Target, a eukaryotic SUI1 domain-containing protein: MLLRFICLCALIDAFADAKDDSSIGGGKVHVRVQQRNGRKCLTTVQGLADDLDVKRILKAFKKNFSCNGAIVKDDELGEIIQLSGDQRTNIREFLLDQEICMDAQVVLHGF

Starting binder, a 112-residue nanobody: EVQLVESGGGLVQAGGSLRLSCVASGITDDDDYMAWYRQPPGNERDWVATIWDDEPLYADSVKGRFTVSRDNAKNTLYLQMNSLEPEDTATYYCWDLEYDIWGQGTLVTVSS

Structure prediction before any mutation:
């Protein structure tokens, strides 16, 4: 049930191949890496769906990627996850494997 | 061993100001991401402000009232709190991303 934007294609299967993901799932998930001081990187994730438990997702990221992280909050952008290191590939794979979003929704930025 | 020690908390009237300090010891490399959190009585710990490579970021509830800064020569993170409100009453914690460690906290009580 928490993966509704991935599982909604059953209702419009005959027309789903003519439509893009933006018509069903809404906005994009932006995964951005920025270089910290020295060789360190910070990866941010913004745009996760409002019905997701961001604290649980952060906990899973920290465990699965062996990294540290925090959640910051913005009135317009919502909750933003920040992780130590360049976690772009790990995040993309996690989001797709857990069916949290479609590949077309994930936008990688950085360097 | 890495330690964070907060200080500067106390009792203050609404509209007043306090400056919190967080002294970091045992950190030997670049420490470019630190943050302040607060835990109001009976509630969860909430994010207040972050400083990343001298660039500050603030929770909306404290923008314009709080200023985070850092003195790298003293390995000290500061939180200048102005125009304090009773809702700012909390234990304030310093946090370091690289080591994922917290200080013991310093209590701020804002009376009406």
């Amino acid at each position: 049930m928490l993966l509704r934007f991935i599982c909604l294609c059953a209702l419009i299967d005959a027309f789903a191949d003519a439509k893009d993901d933006s018509s069903i799932g809404g906005g994009k998930v932006h995964v951005r890496v920025q270089q910290r001081n020295g060789r360190k990187c910070l990866t941010t994730v913004q745009g996760l769906a409002d019905d997701l438990d961001v604290k649980r997702i952060l906990k899973a990221f920290k465990k699965n990627f062996s990294c540290n992280g925090a959640i910051v909050k913005d009135d317009e952008l919502g909750e933003i996850i920040q992780l130590s290191g360049d976690q772009r590939t790990n995040i993309r794979e996690f989001l797709l494997d857990q069916e949290i979003c479609m590949d077309a929704q994930v936008v990688l930025h950085g360097f | 061993e890495v330690q964070l020690v907060e200080s500067g908390g106390g009792l203050v009237q609404a509209g007043g100001s306090l400056r919190l300090s967080c002294v970091a010891s045992g950190i030997t490399d670049d420490d470019d991401y630190m943050a302040w959190y607060r835990q109001p009585p009976g509630n969860e710990r909430d994010w207040v402000a972050t400083i990343w490579d001298d660039e500050p970021l603030y929770a909306d509830s404290v923008k314009g009232r709080f200023t985070v800064s850092r003195d790298n020569a003293k390995n000290t993170l500061y939180l200048q709190m102005n125009s304090l409100e009773p809702e700012d009453t909390a234990t304030y914690y310093c946090w370091d991303l690289e080591y994922d460690i917290w200080g013991q906290g310093t209590l701020v009580t804002v009376s009406s």

The site lies mostly on the target's strands. One stretch carries the basic R36 and K40, along with N37 and L42. Another runs from loop residue N68 through V72 to D75, and Q82, S84 and the helix residues K55 and K62 are also part of the site. Residues are numbered sequentially along each chain, with no antibody scheme applied. All structures and binding outcomes here are computed, and none is measured.

At the start, the binder's CDR1 reaches target K40 through D29 and D30, while Y33 lies against L42 and Q82. CDR2 rests W52 on target Q34, R36 and L42, and CDR3 gathers around target N68. From the framework, W47 covers target V72 and E44 pairs with K55. This design is the first running best.

D32H/Y99H, compared with the running best, is predicted to reduce affinity sharply. Binder D32, in CDR1, sits at the edge of target R36, N37 and K40, and Y99, in CDR3, only grazes target N68. The mutant has no reliable docked position. Removing an acid near basic side chains is a plausible cost, but the two mutations cannot be judged separately.

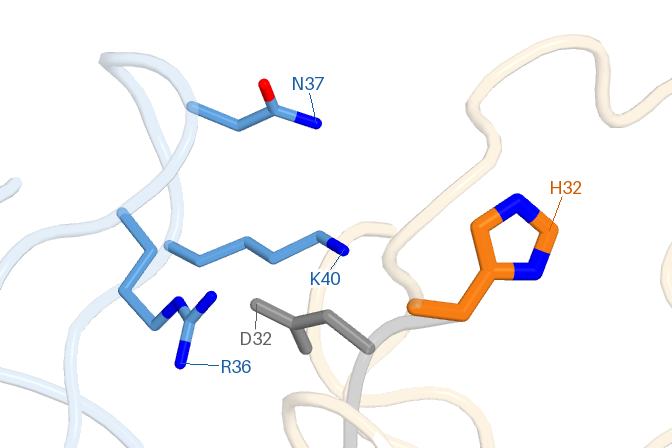
D32H beside target R36, N37 and K40, with the old side chain in gray, the new one in orange and target residues in blue. Dashes in these pictures mark polar contacts in a single prediction; the discussion ignores those that don't recur across predictions.

The predicted consequence of L57Q is much weaker binding. Binder L57, in CDR2, leans on target V72, and with glutamine there the complex becomes uncertain. A polar amide may be a poor replacement for that hydrophobic contact in this design.

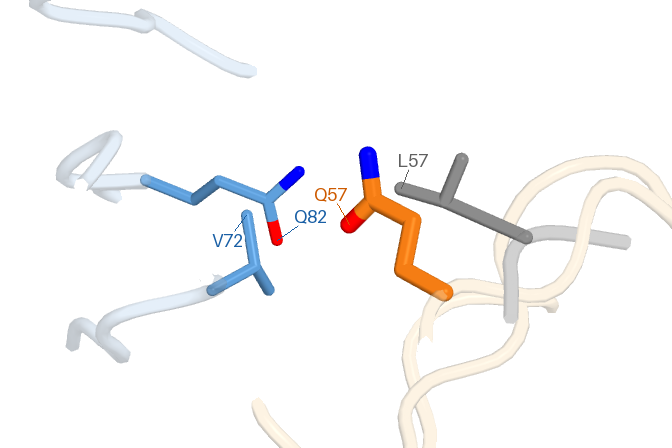
L57Q with target V72 and Q82.

Next is E98A, and the predicted call is a large drop in binding. Binder E98, in CDR3, makes a backbone hydrogen bond to target N68. Alanine could in principle keep such a bond, yet no dependable placement emerges, which suggests that the acidic side chain matters too.

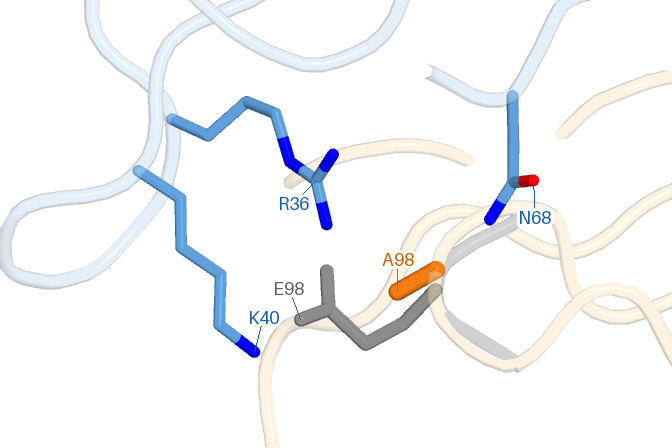
E98A on the earlier design's pose, with target R36, K40 and N68.

According to the prediction, L57F makes the binder far worse at holding the target. Phenylalanine is hydrophobic like the leucine that meets target V72, but the mutant finds no convincing fit. Hydrophobicity alone is evidently not enough, and the ring may be the wrong size or shape.

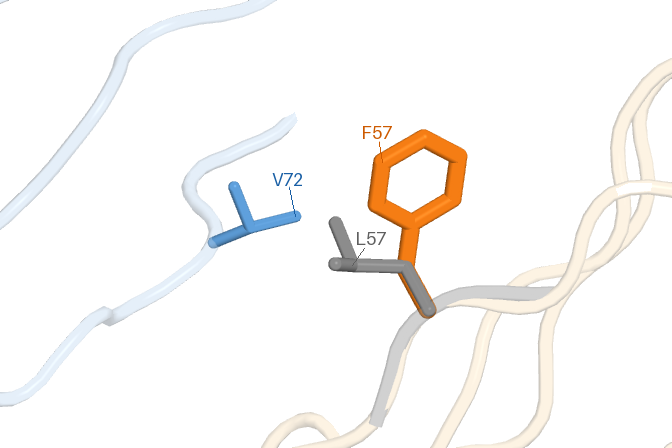
L57F on the earlier design's pose, next to target V72.

Y33V/D53H is predicted to cut affinity heavily, and its docking is unresolved. Binder Y33 lies against target L42 and Q82 and hydrogen bonds to the latter, while D53, in CDR2, just brushes target N37. Valine has neither tyrosine's reach nor its hydroxyl, making it the likelier culprit, though D53H may contribute.

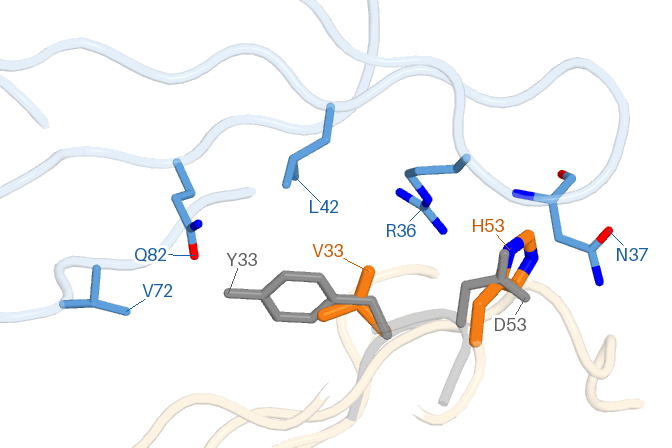
Y33V/D53H on the earlier design's pose, with target R36, N37, L42, V72 and Q82.

With D32Y, the expected result is greatly weakened binding. A bulky, neutral ring replaces the small acid bordering target R36, N37 and K40, and no trustworthy complex forms. As a single mutation, it shows that even this light contact is sensitive, perhaps through charge.

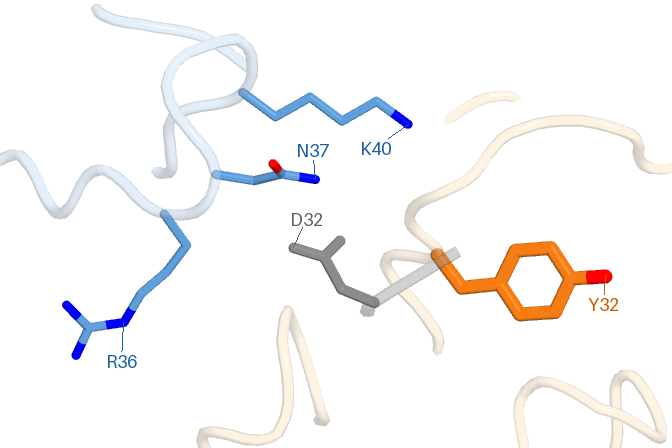
D32Y beside target R36, N37 and K40.

For D100T, the predicted call is a steep loss of binding. Binder D100, in CDR3, rests against target N68, and the threonine mutant cannot be placed reliably. Lost charge near target K62 or a reshaped loop could be responsible.

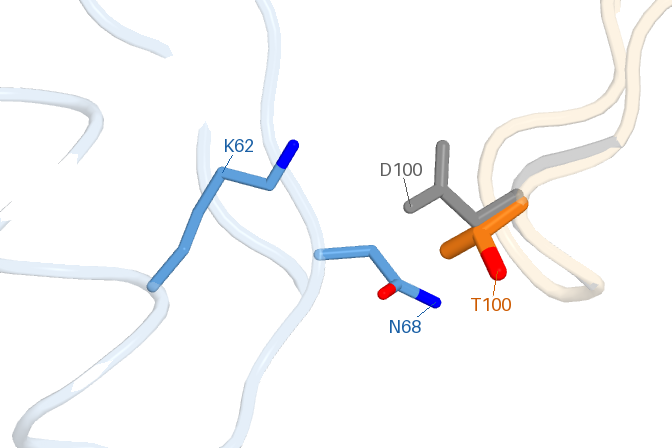
D100T on the earlier design's pose, with target K62 and N68.

According to the prediction, E98D makes the binder better at holding the target. Aspartate keeps the backbone hydrogen bond to target N68, forms salt bridges with R36 and K40, and nestles against K40. One carbon shorter than glutamate, it seems to put the same charge in a more useful place.

The surroundings adjust as well. Binder D30 takes over from D29 in pairing with target K40, D60 loses its hydrogen bond to the backbone of target D75, and L97 comes away from target G69. E98D is carried forward in the new running best.

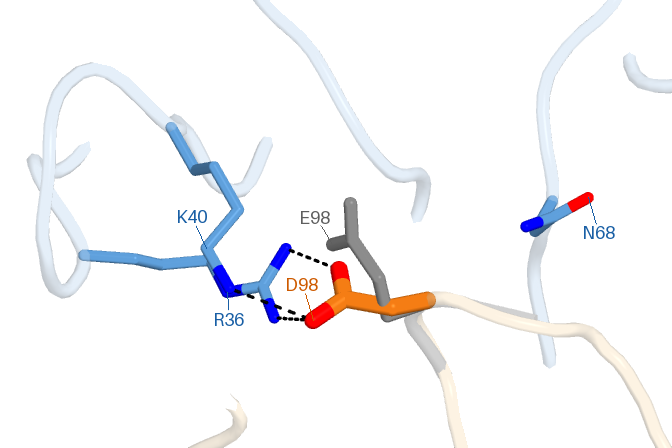
E98D with target R36, K40 and N68, the old binder laid onto the new pose.

L97P/D98S, compared with the running best, is predicted to lower affinity drastically, leaving no credible pose. Binder L97 lies against target R36, N68 and S84 and makes a backbone hydrogen bond to N68. Proline restricts the backbone and lacks an amide hydrogen, while serine at 98 cannot form salt bridges with target R36 and K40. Either could account for the loss.

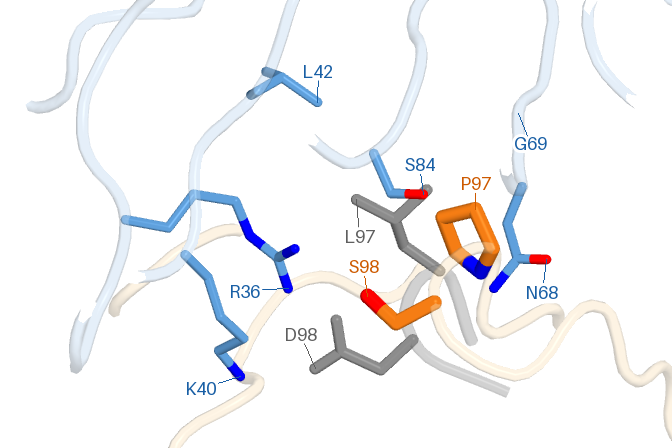
L97P/D98S on the earlier design's pose, with target R36, K40, L42, N68, G69 and S84.

The predicted consequence of L57Q, now on the E98D background, is stronger binding. In this running best, binder L57 no longer leans on target V72 and only skims I12. Glutamine lightly touches target V72 and Q82, and binder L97 regains its contact with target G69.

The same mutation fared badly earlier, so its effect depends on the rest of the design. Perhaps leucine has little hydrophobic contact left to lose, although such faint new contacts hardly explain the gain. L57Q joins E98D in the running best.

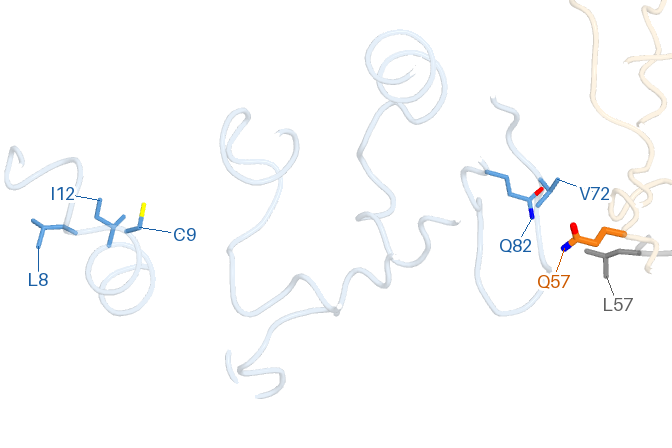
L57Q with target L8, C9, I12, V72 and Q82.

Next comes D53L/Y99H, where the predicted call is much reduced binding. Binder position 53 goes from brushing target N37 to pressing against R36, and position 99 still only grazes target N68. Meanwhile, binder D30 loses its contact with target N37 and its salt bridge with K40, and binder K63 loses a salt bridge with target D75. The new leucine contact apparently does not repay these losses, though neither mutation can be singled out.

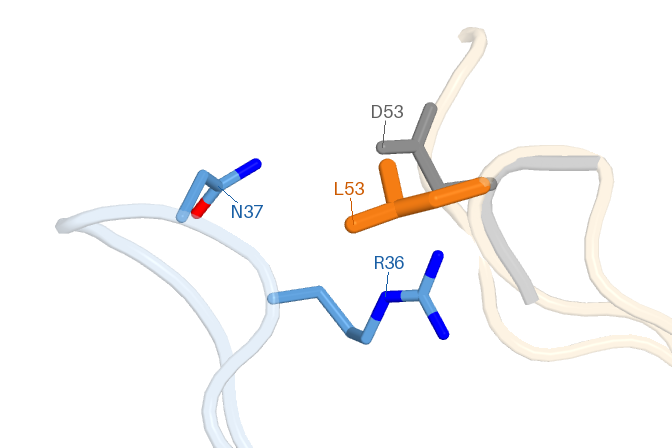
D53L with target R36 and N37, the old binder laid onto the new pose.

According to the prediction, D54T leaves the binder far worse at holding the target. Binder D54, in CDR2, has no lasting contact with the target, yet the mutant fails to dock convincingly. The contacts offer no explanation.

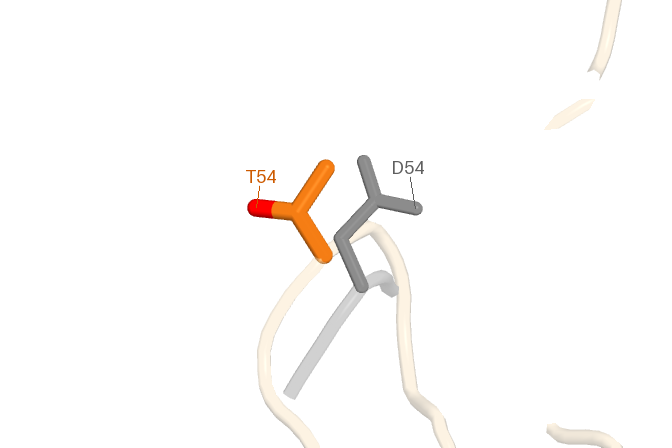
D54T, with no target residue close enough to draw.

D98I is predicted to reduce affinity severely, and the binding position becomes uncertain. Isoleucine puts a branched hydrocarbon where aspartate pairs with target R36 and K40. Together with the alanine and glutamate results, this points to a preference for a short acid at binder position 98.

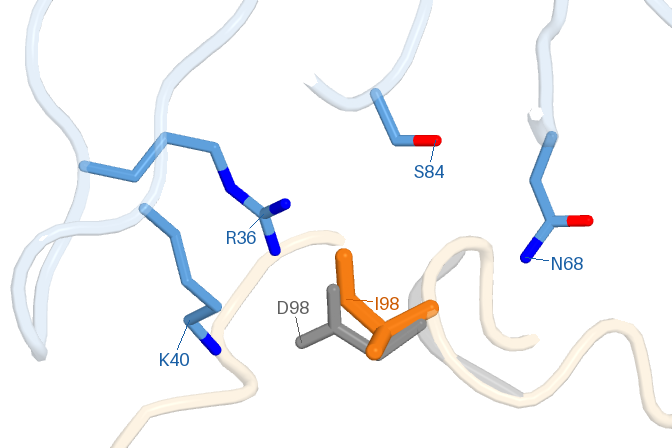
D98I on the earlier design's pose, with target R36, K40, N68 and S84.

With T28D, the expected result is essentially unchanged binding. Neither side chain at this CDR1 position steadily engages the target, although binder D30 picks up a backbone hydrogen bond to target N37. An extra acid without a partner seems to add little, and the running best keeps T28.

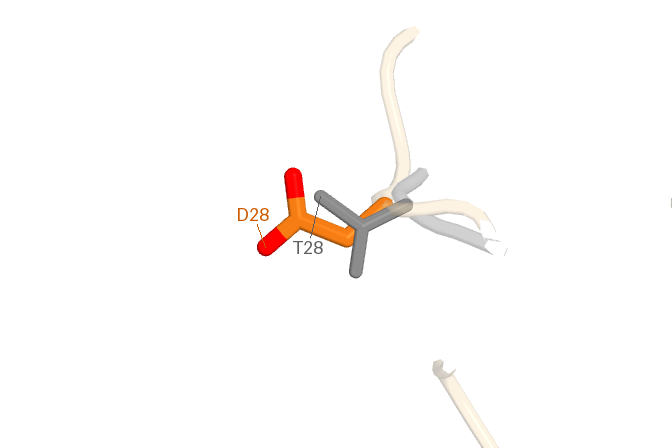
T28D, with no target residue within drawing range.

For D32Q, the predicted call is a major loss of binding. In the running best, binder D32 forms a salt bridge with target R36, rests against N37 and hydrogen bonds to its backbone. Glutamine can still hydrogen bond, but it is longer and neutral, and the mutant has no well-defined pose. As with histidine and tyrosine, the small acid appears to be what is missing.

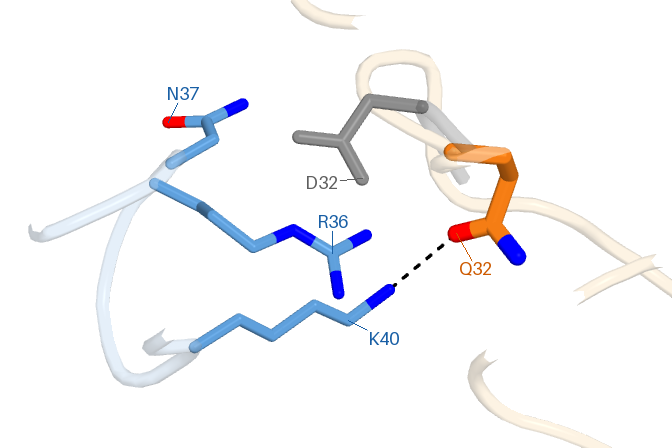
D32Q beside target R36, N37 and K40.

According to the prediction, D54T/E55T makes the binder better at holding the target. Neither CDR2 position has a stable target contact before or after. Elsewhere, binder D32 settles against target R36 and gains a salt bridge with K40, while W95 loses its contact with target G69 and D100 loses a salt bridge with target K62.

D54T alone was strongly unfavorable on this same background, so adding E55T reverses the outcome, though E55T is never tested by itself. The effect is presumably indirect, through loop shape or charge. Both mutations are carried forward.

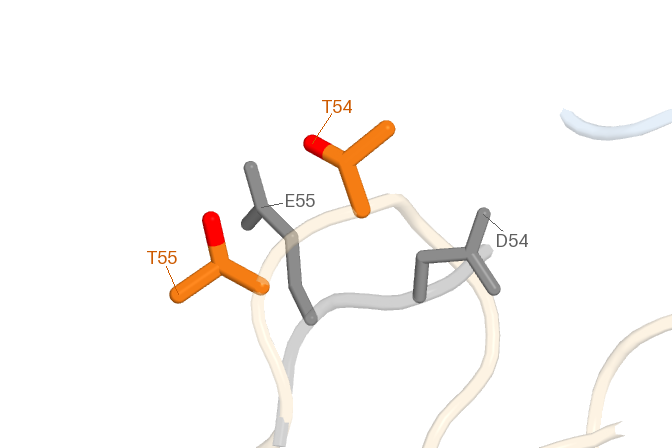
D54T/E55T, with no target residue near enough to show.

The overall best is D54T/E55T/L57Q/E98D, which is predicted to bind far better than the starting design and has a confidently modelled interface.

Final sequence: EVQLVESGGGLVQAGGSLRLSCVASGITDDDDYMAWYRQPPGNERDWVATIWDTTPQYADSVKGRFTVSRDNAKNTLYLQMNSLEPEDTATYYCWDLDYDIWGQGTLVTVSS

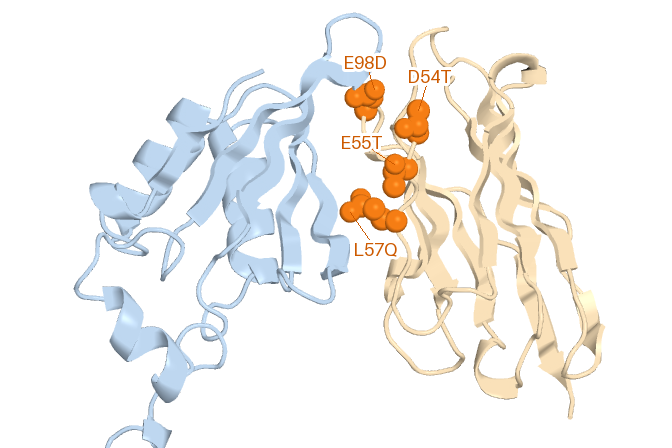
The whole final complex, with the target in pale blue, the binder in pale orange and the side chains that differ from the start as orange spheres.

Above all, the predictions favor short acids around the target's R36 and K40. Binder D32 and D98 each pair with both, and D30 also pairs with K40. Around them, aromatic side chains cover the strands: Y33 on target L42 and Q82, W52 on Q34, R36 and L42, W47 on V72 and K73, and W95 on A70. Binder L97, D98 and D100 hold target N68, while framework E44 and K63 pair with target K55 and D75. The tryptophans and these framework charges are never mutated, so their importance is inferred from contacts alone.

The predictions disfavor neutral replacements at binder positions 32 and 98, threonine at 100, phenylalanine at 57 in the starting design, and the double mutants that remove Y33, L97, D53 or Y99. Near the edge of the interface, they favor combinations: Q57 helps once D98 is present, and T54 helps only in the company of T55.